The target is the bacterial integrase protein Int, possibly a single domain of it.

Target sequence: MQFLMIISHDDSFRPTESLIENIHAWIVGMEQKGIRVYGNPLQPASDAVTVRIRNGEENIATGPFSDSKEQMCGYELIECKDLDEAVRLASKHPMAEAATIEVRPVWAQLAK

Starting nanobody, numbered sequentially along the chain: EVQLVESGGGLVQAGGSLRLSCVASGIKVKGRNLAWYRQPPGNERDWVATIMPQGTYYADSVKGRFTVSRDNAKNTLYLQMNSLEPEDTATYYCWDMGNSIWGQGTLVTVSS

The predicted pose of the binder on its target:
């Protein structure tokens, strides 16, 4: 089953060299186990553009759609057995302590 | 597909300098999280340095001596290594965090 790790932090977040090294270690370890499919950091939420269509009208706004204190800064797509395993794997990611990780199950898709 | 090719390794005297290059294809180096790792003979790969859009980060063992940079026009990542020590002897690899793709490596030998 695939799970999306949605990684978010607030404005107080300051990465250290230790945090960077530990994130890299998690990524390399998950790749070696065939668990990590891919992932990327994102640009700041201030670089986002929010797009909505309402009653045929475009509503395009600078910034993220949410006014949450925590904004998405990256994601990881993982393949593992079940949600319990995905949560355990996410709990070992350094951003679980330094910030916040949401684990969201992905619907299975057929190959084209 | 995505490929990373390191070069610039060689034999150098302690106290000397080298600049390593990592030429990317299939991705642009601009705006990406890219890293240097090294594998000393008979040992595991150790993190050396990371370049991100928001900054550069270094392992304690190389901080102040090594500098990571990128040239977007040449689609190339660099590692400038100064004040080399015999302990810096290793195969050096560049790594693309998003795709978890490694280069083939370039050997650096520092003689005492």
């Amino acid at each position: 089953m695939q799970f999306l790790m949605i990684i978010s932090h607030d404005d107080s977040f300051r990465p250290t060299e230790s945090l960077i090294e530990n994130i890299h270690a998690w990524i390399v370890g998950m790749e070696q186990k065939g668990i990590r499919v891919y992932g990327n950091p994102l640009q700041p939420a201030s670089d986002a553009v929010t797009v909505r269509i309402r009653n045929g009208e475009e509503n395009i706004a600078t910034g993220p759609f949410s006014d949450s204190k925590e904004q998405m800064c990256g994601y990881e797509l993982i393949e593992c057995k079940d949600l319990d395993e995905a949560v355990r794997l996410a709990s070992k990611h350094p951003m679980a302590e330094a910030a916040t990780i949401e684990v969201r199950p992905v619907w299975a898709q057929l190959a084209k | 597909e995505v490929q990373l090719v390191e070069s610039g390794g060689g034999l150098v005297q302690a106290g000397g300098s080298l600049r390593l290059s990592c030429v990317a294809s299939g991705i642009k180096v601009k705006g990406r999280n890219l890293a240097w790792y090294r594998q000393p003979p008979g040992n595991e790969r150790d993190w050396v340095a990371t370049i991100m859009p928001q900054g550069t980060y270094y392992a304690d063992s190389v901080k102040g001596r090594f500098t990571v940079s990128r040239d977007n026009a040449k689609n190339t990542l660099y590692l400038q290594m100064n004040s080399l020590e015999p302990e810096d002897t290793a195969t050096y690899y560049c790594w693309d965090m998003g795709n978890s793709i490694w280069g083939q490596g370039t050997l650096v030998t520092v003689s005492s």

None of these binders has been made or tested, so all structures and binding effects are predictions.

The first step is Y57G, in the binder's CDR2, where the tyrosine rests against the target's E17 and I20. Computed binding goes down sharply, and the variant has no reliable placement. The ring probably provides helix contact that glycine cannot. The starting design remains the reference.

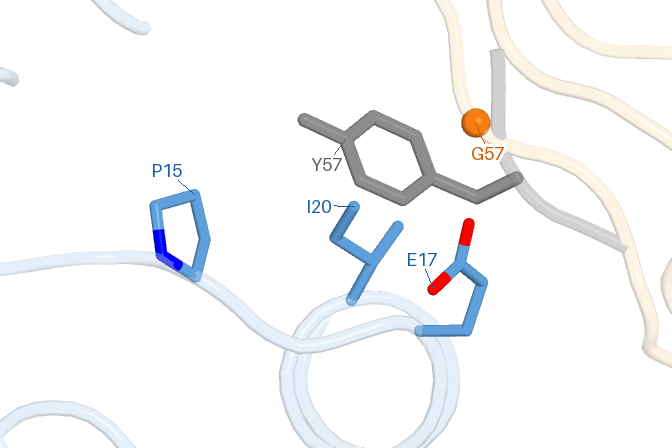
Y57G near the target's P15, E17 and I20, with the old side chain gray, the new one orange and target residues blue. The close-ups each come from a single predicted structure, whose polar contacts are dashed; a bond that most other predictions lack is treated as absent in the text.

Next come R32N in CDR1 and N99R in CDR3, whose original residues only graze the target's N40 and R36, respectively. Computed binding goes up, and both replacements enter the reference. N32 makes no lasting contact, but R99 lies against the target's Y38, and the binder's N33 gains a hydrogen bond to N40. Arginine suits an aromatic neighbor, though either replacement could be responsible.

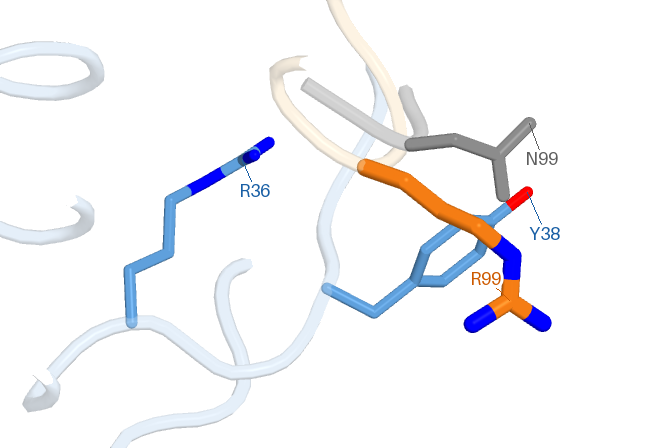
N99R with the target's R36 and Y38.

N33I replaces the asparagine that bonds to the target's N40 and leans on P41. Computed binding holds about level, so the reference stands. Isoleucine keeps the P41 contact without the hydrogen bond, while CDR2 gains contacts with the target's I20 and P15, which may compensate.

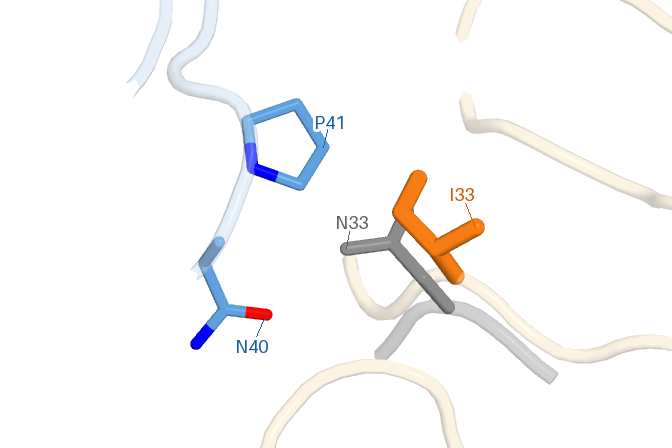
N33I with the target's N40 and P41.

Y57R is paired with S100E, changing the tyrosine on the target's E17 and I20 and the CDR3 serine against E31. Computed binding goes far down, with no dependable bound structure. Losing the ring could be enough, and a glutamate beside E31 may add repulsion.

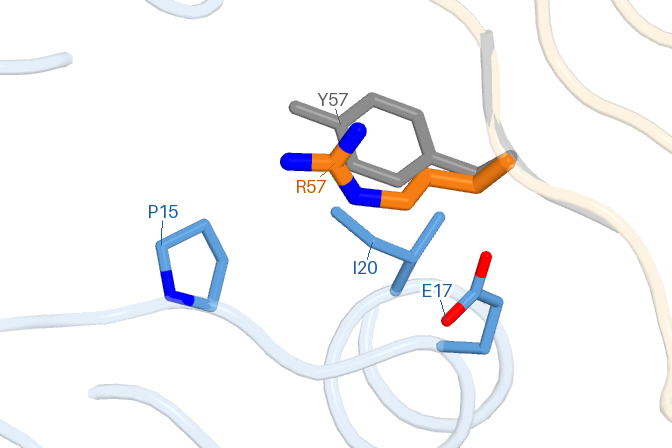
Y57R laid onto the reference's pose, near the target's P15, E17 and I20.

The following step combines N33Q, T50D and G98D. N33 meets the target's N40 and P41, T50 brushes I20 and H24, and G98 hydrogen-bonds through its backbone to R36 and G39. A large drop in computed binding results, and the binder's position becomes uncertain. Burying new carboxylates could be costly, but no replacement can be singled out.

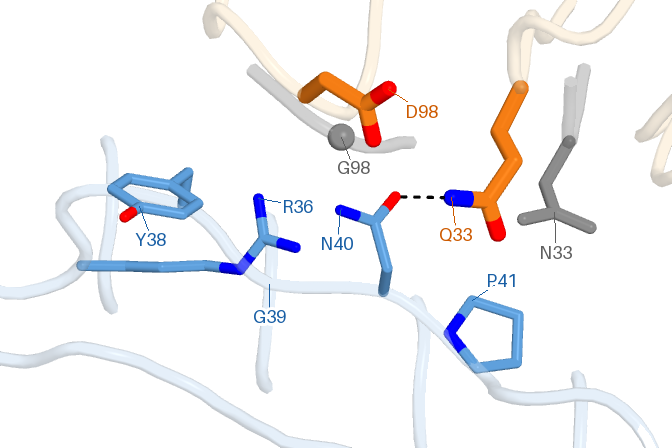
G98D and N33Q with the target's R36, Y38, G39, N40 and P41.

A35L, Y57V and Y58D alter an alanine skimming the target's H24, the tyrosine on E17 and I20, and its neighbor, whose backbone bonds to E17. Computed binding goes down. L35 still only skims H24, V57 loses steady contact, and the binder's D58 and D60 sit near E17. Reduced packing and crowded negative charges are both plausible causes.

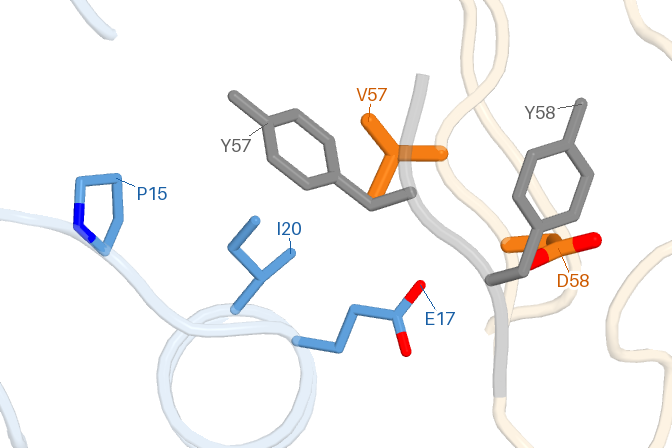
Y57V and Y58D with the target's P15, E17 and I20.

T50Q alone lengthens the CDR2 residue that lightly touches the target's I20 and H24. Down goes computed binding. Glutamine bonds to H24, and the binder's Y37 gains contact with H24 and V28, but CDR3 loses contacts with the target's I27, V28 and R36. The longer side chain seems to shift the binder at CDR3's expense.

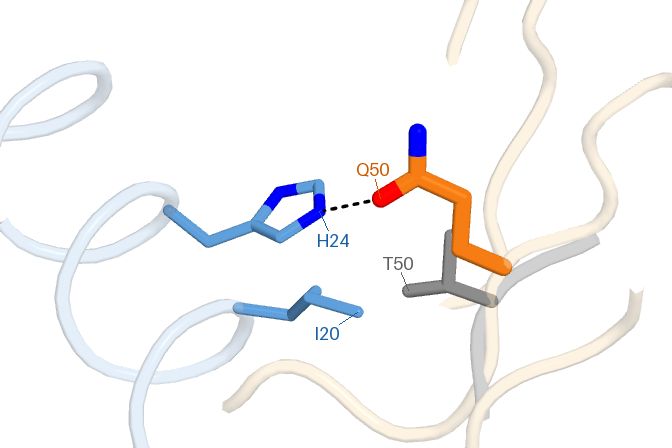
T50Q with the target's I20 and H24.

Y57Q, Y58K and S100Y together change residues touching the target's E17, I20 and E31. Computed binding goes down steeply, and no trustworthy pose emerges. The loss of Y57 is again a suspect, although the other replacements may contribute.

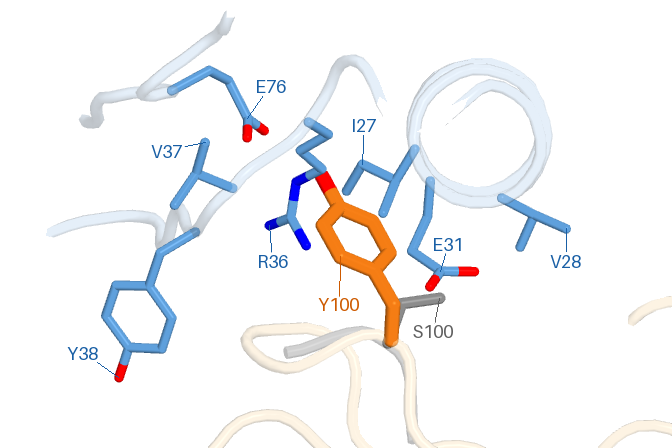
S100Y laid onto the reference's pose, near the target's I27, V28, E31, R36 and Y38.

In Y58I, G98F and S100A, the original residues supply a backbone bond to the target's E17, backbone bonds to R36 and G39, and contact with E31, respectively. The step takes computed binding a long way down. I58 and A100 preserve their contacts, but F98 trades its backbone bonds for contact with the target's Y38 and N40, and the binder's R99 leaves Y38. The bulky ring may pry the loop away.

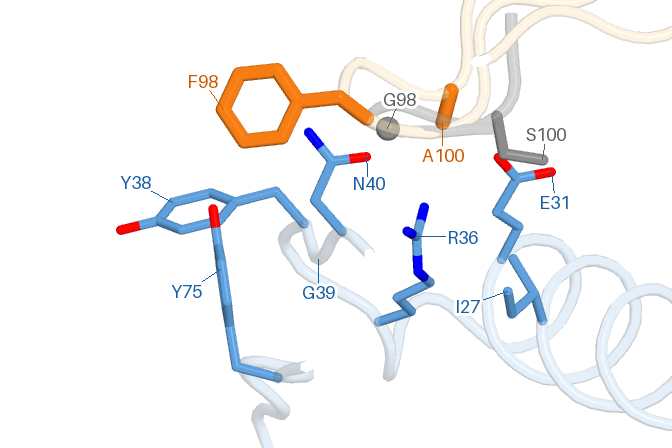
G98F and S100A with the target's E31, R36, Y38, G39 and N40.

G98S, R99Q and S100F rewrite the CDR3 stretch that meets the target's R36, G39, Y38 and E31. Computed binding goes down heavily. Q99 stays on Y38, F100 reaches across I27, V28 and E31, and S98 touches Y38 and bonds to N40. However, the backbone bonds at 98 vanish and the binder's W95 leaves V28, suggesting that the new contacts displace more useful ones.

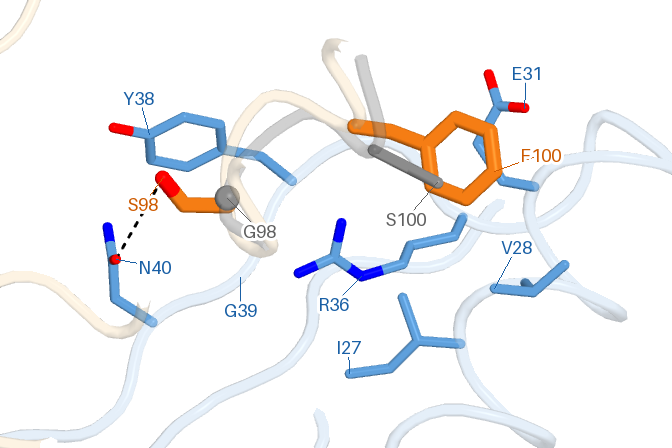
G98S and S100F with the target's I27, V28, E31, R36, Y38 and N40.

S100G removes the small side chain lying against the target's E31. Computed binding is essentially unchanged, and serine stays in the reference. Glycine reaches E31 through a backbone hydrogen bond, so the serine side chain appears dispensable.

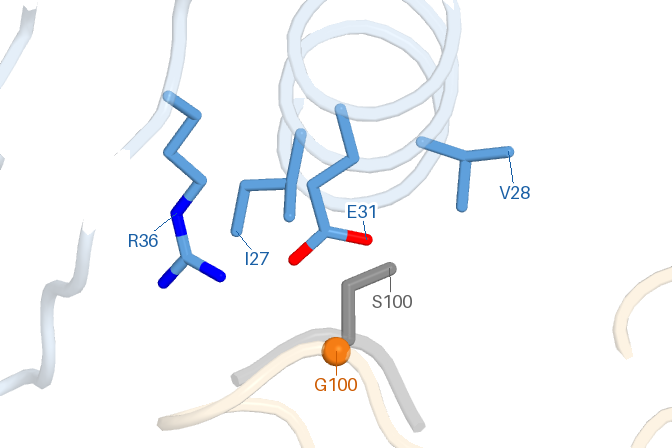
S100G with the target's I27, V28, E31 and R36.

G98A adds a methyl group where the binder's backbone bonds to the target's R36 and G39. This leaves computed binding about where it was, and glycine is kept. Both bonds survive, alanine touches the target's Y38, and the binder's R99 hydrogen-bonds to that tyrosine. A side chain seems tolerable here while the backbone pairing holds.

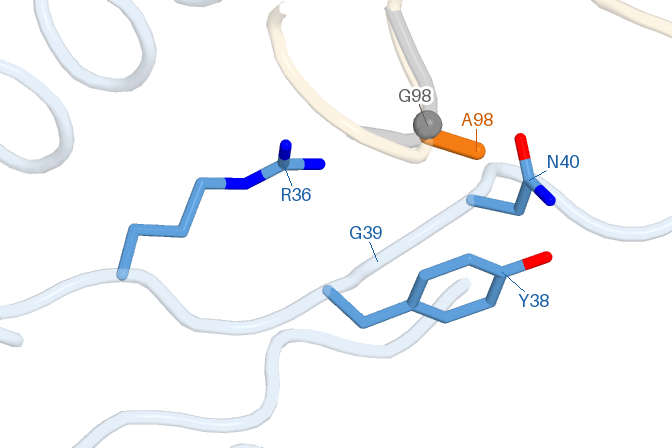
G98A with the target's R36, Y38, G39 and N40.

N33T revisits the asparagine contacting the target's N40 and P41. Computed binding goes up, and T33 joins the reference. Threonine only brushes P41 and drops the N40 bond, while the binder's T50 settles against I20. Since N33I produces that same T50 contact without benefit, the contacts do not explain the gain.

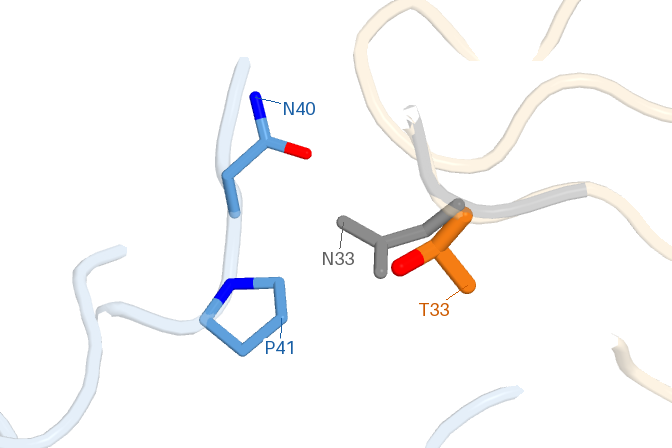
N33T with the target's N40 and P41.

The next step makes Y58D, W95M and M97V. Y58 now just grazes the target's E17. In CDR3, W95 covers H24, I27 and V28, and M97 touches I27 and P41, with a backbone bond to R36. Computed binding goes down by a wide margin. M95 makes only glancing contact with I27 and E31, V97 touches H24 instead of I27 and P41, and D58 bonds through its backbone to E17 but brings a like charge close. Both the thinner hydrophobic cover and repulsion probably matter.

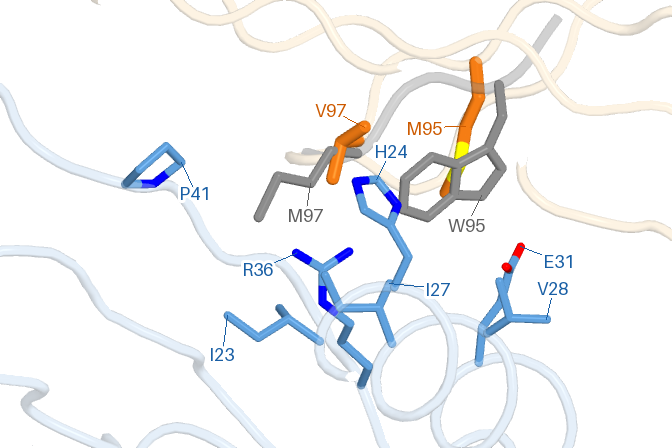
M97V and W95M with the target's H24, I27, V28, E31, R36 and P41.

K28L and K30S change CDR1 lysines with no stable target contact, while M97Y changes the methionine at the target's I27, P41 and R36. Up goes computed binding, and all three pass into the reference. L28 and S30 stay off the interface. Y97 keeps the R36 backbone bond, fits among H24, I27, G39, N40 and P41, and hydrogen-bonds to E76. A ring with a polar tip suits this mixed site and is the likeliest contributor, though it is never tried alone.

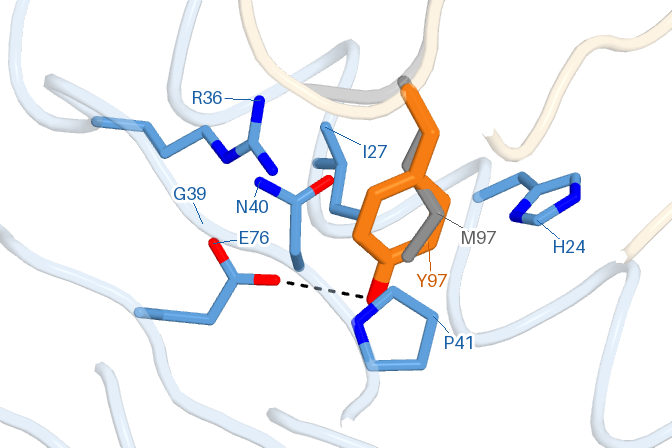
M97Y with the target's H24, I27, R36, G39, N40, P41 and E76.

T50Q returns with Q54L and R99G. In this reference, T50 hydrogen-bonds to the target's H24, Q54 has no consistent contact, and R99 rests on Y38. Computed binding goes sharply down. Q50 keeps the bond and presses on H24, L54 remains uninvolved, and G99 only grazes R36 and Y38. Weakened Y38 contact may compound the cost that T50Q shows alone.

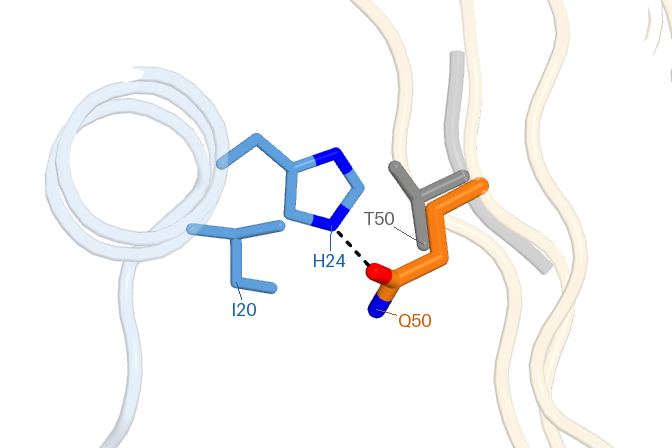
T50Q with the target's I20 and H24.

T50Q and Y58R replace the threonine bonded to the target's H24 and the tyrosine skimming E17. The fall in computed binding is large. Q50 bonds to H24, and R58 bonds to E17 through its backbone, without a salt bridge. The binder's W47 leaves E17, W95 leaves V28, and G98 loses its R36 bond. This resembles the shift with T50Q alone, though R58 may share the cost.

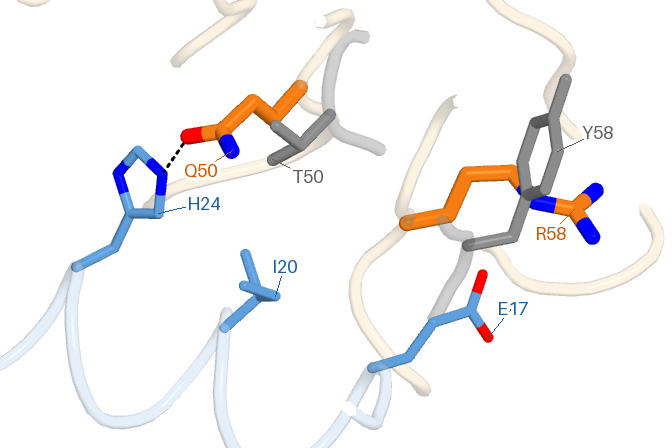
T50Q and Y58R with the target's E17, I20 and H24.

The best design overall carries K28L, K30S, R32N, N33T, M97Y and N99R. Its computed binding is far above that of the start, and its interface is modelled with confidence.

Final sequence: EVQLVESGGGLVQAGGSLRLSCVASGILVSGNTLAWYRQPPGNERDWVATIMPQGTYYADSVKGRFTVSRDNAKNTLYLQMNSLEPEDTATYYCWDYGRSIWGQGTLVTVSS

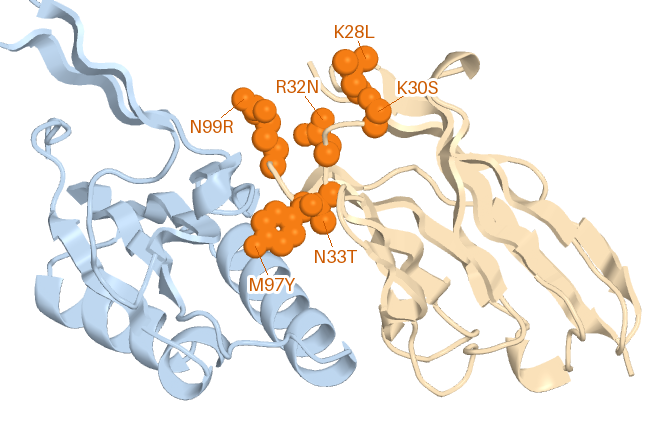
The final complex, with the target pale blue, the binder pale orange and side chains differing from the start as orange spheres.

The predictions favor a binder that covers the target's helix from E17 to E31 with aromatic side chains while CDR3 pairs with the neighboring strand. The binder's Y57 lies over P15, E17 and I20, and every variant lacking it loses computed binding. W95 covers H24, I27 and V28. Never varied, the binder's W47 meets E17 and E21, W102 meets V28, M52 meets P41, and K63 forms a salt bridge with E17.

In CDR3, the favored pattern is tyrosine at 97 reaching the target's E76, glycine or alanine at 98 preserving backbone bonds to R36 and G39, arginine at 99 against Y38, and serine or glycine at 100 beside E31. Threonine is preferred at binder positions 33 and 50. Avoid glutamine at 50 and, on the weaker evidence of combined replacements, anything larger than alanine at 98, smaller residues at 95 and 97, and acidic side chains near the target's E17 or E31.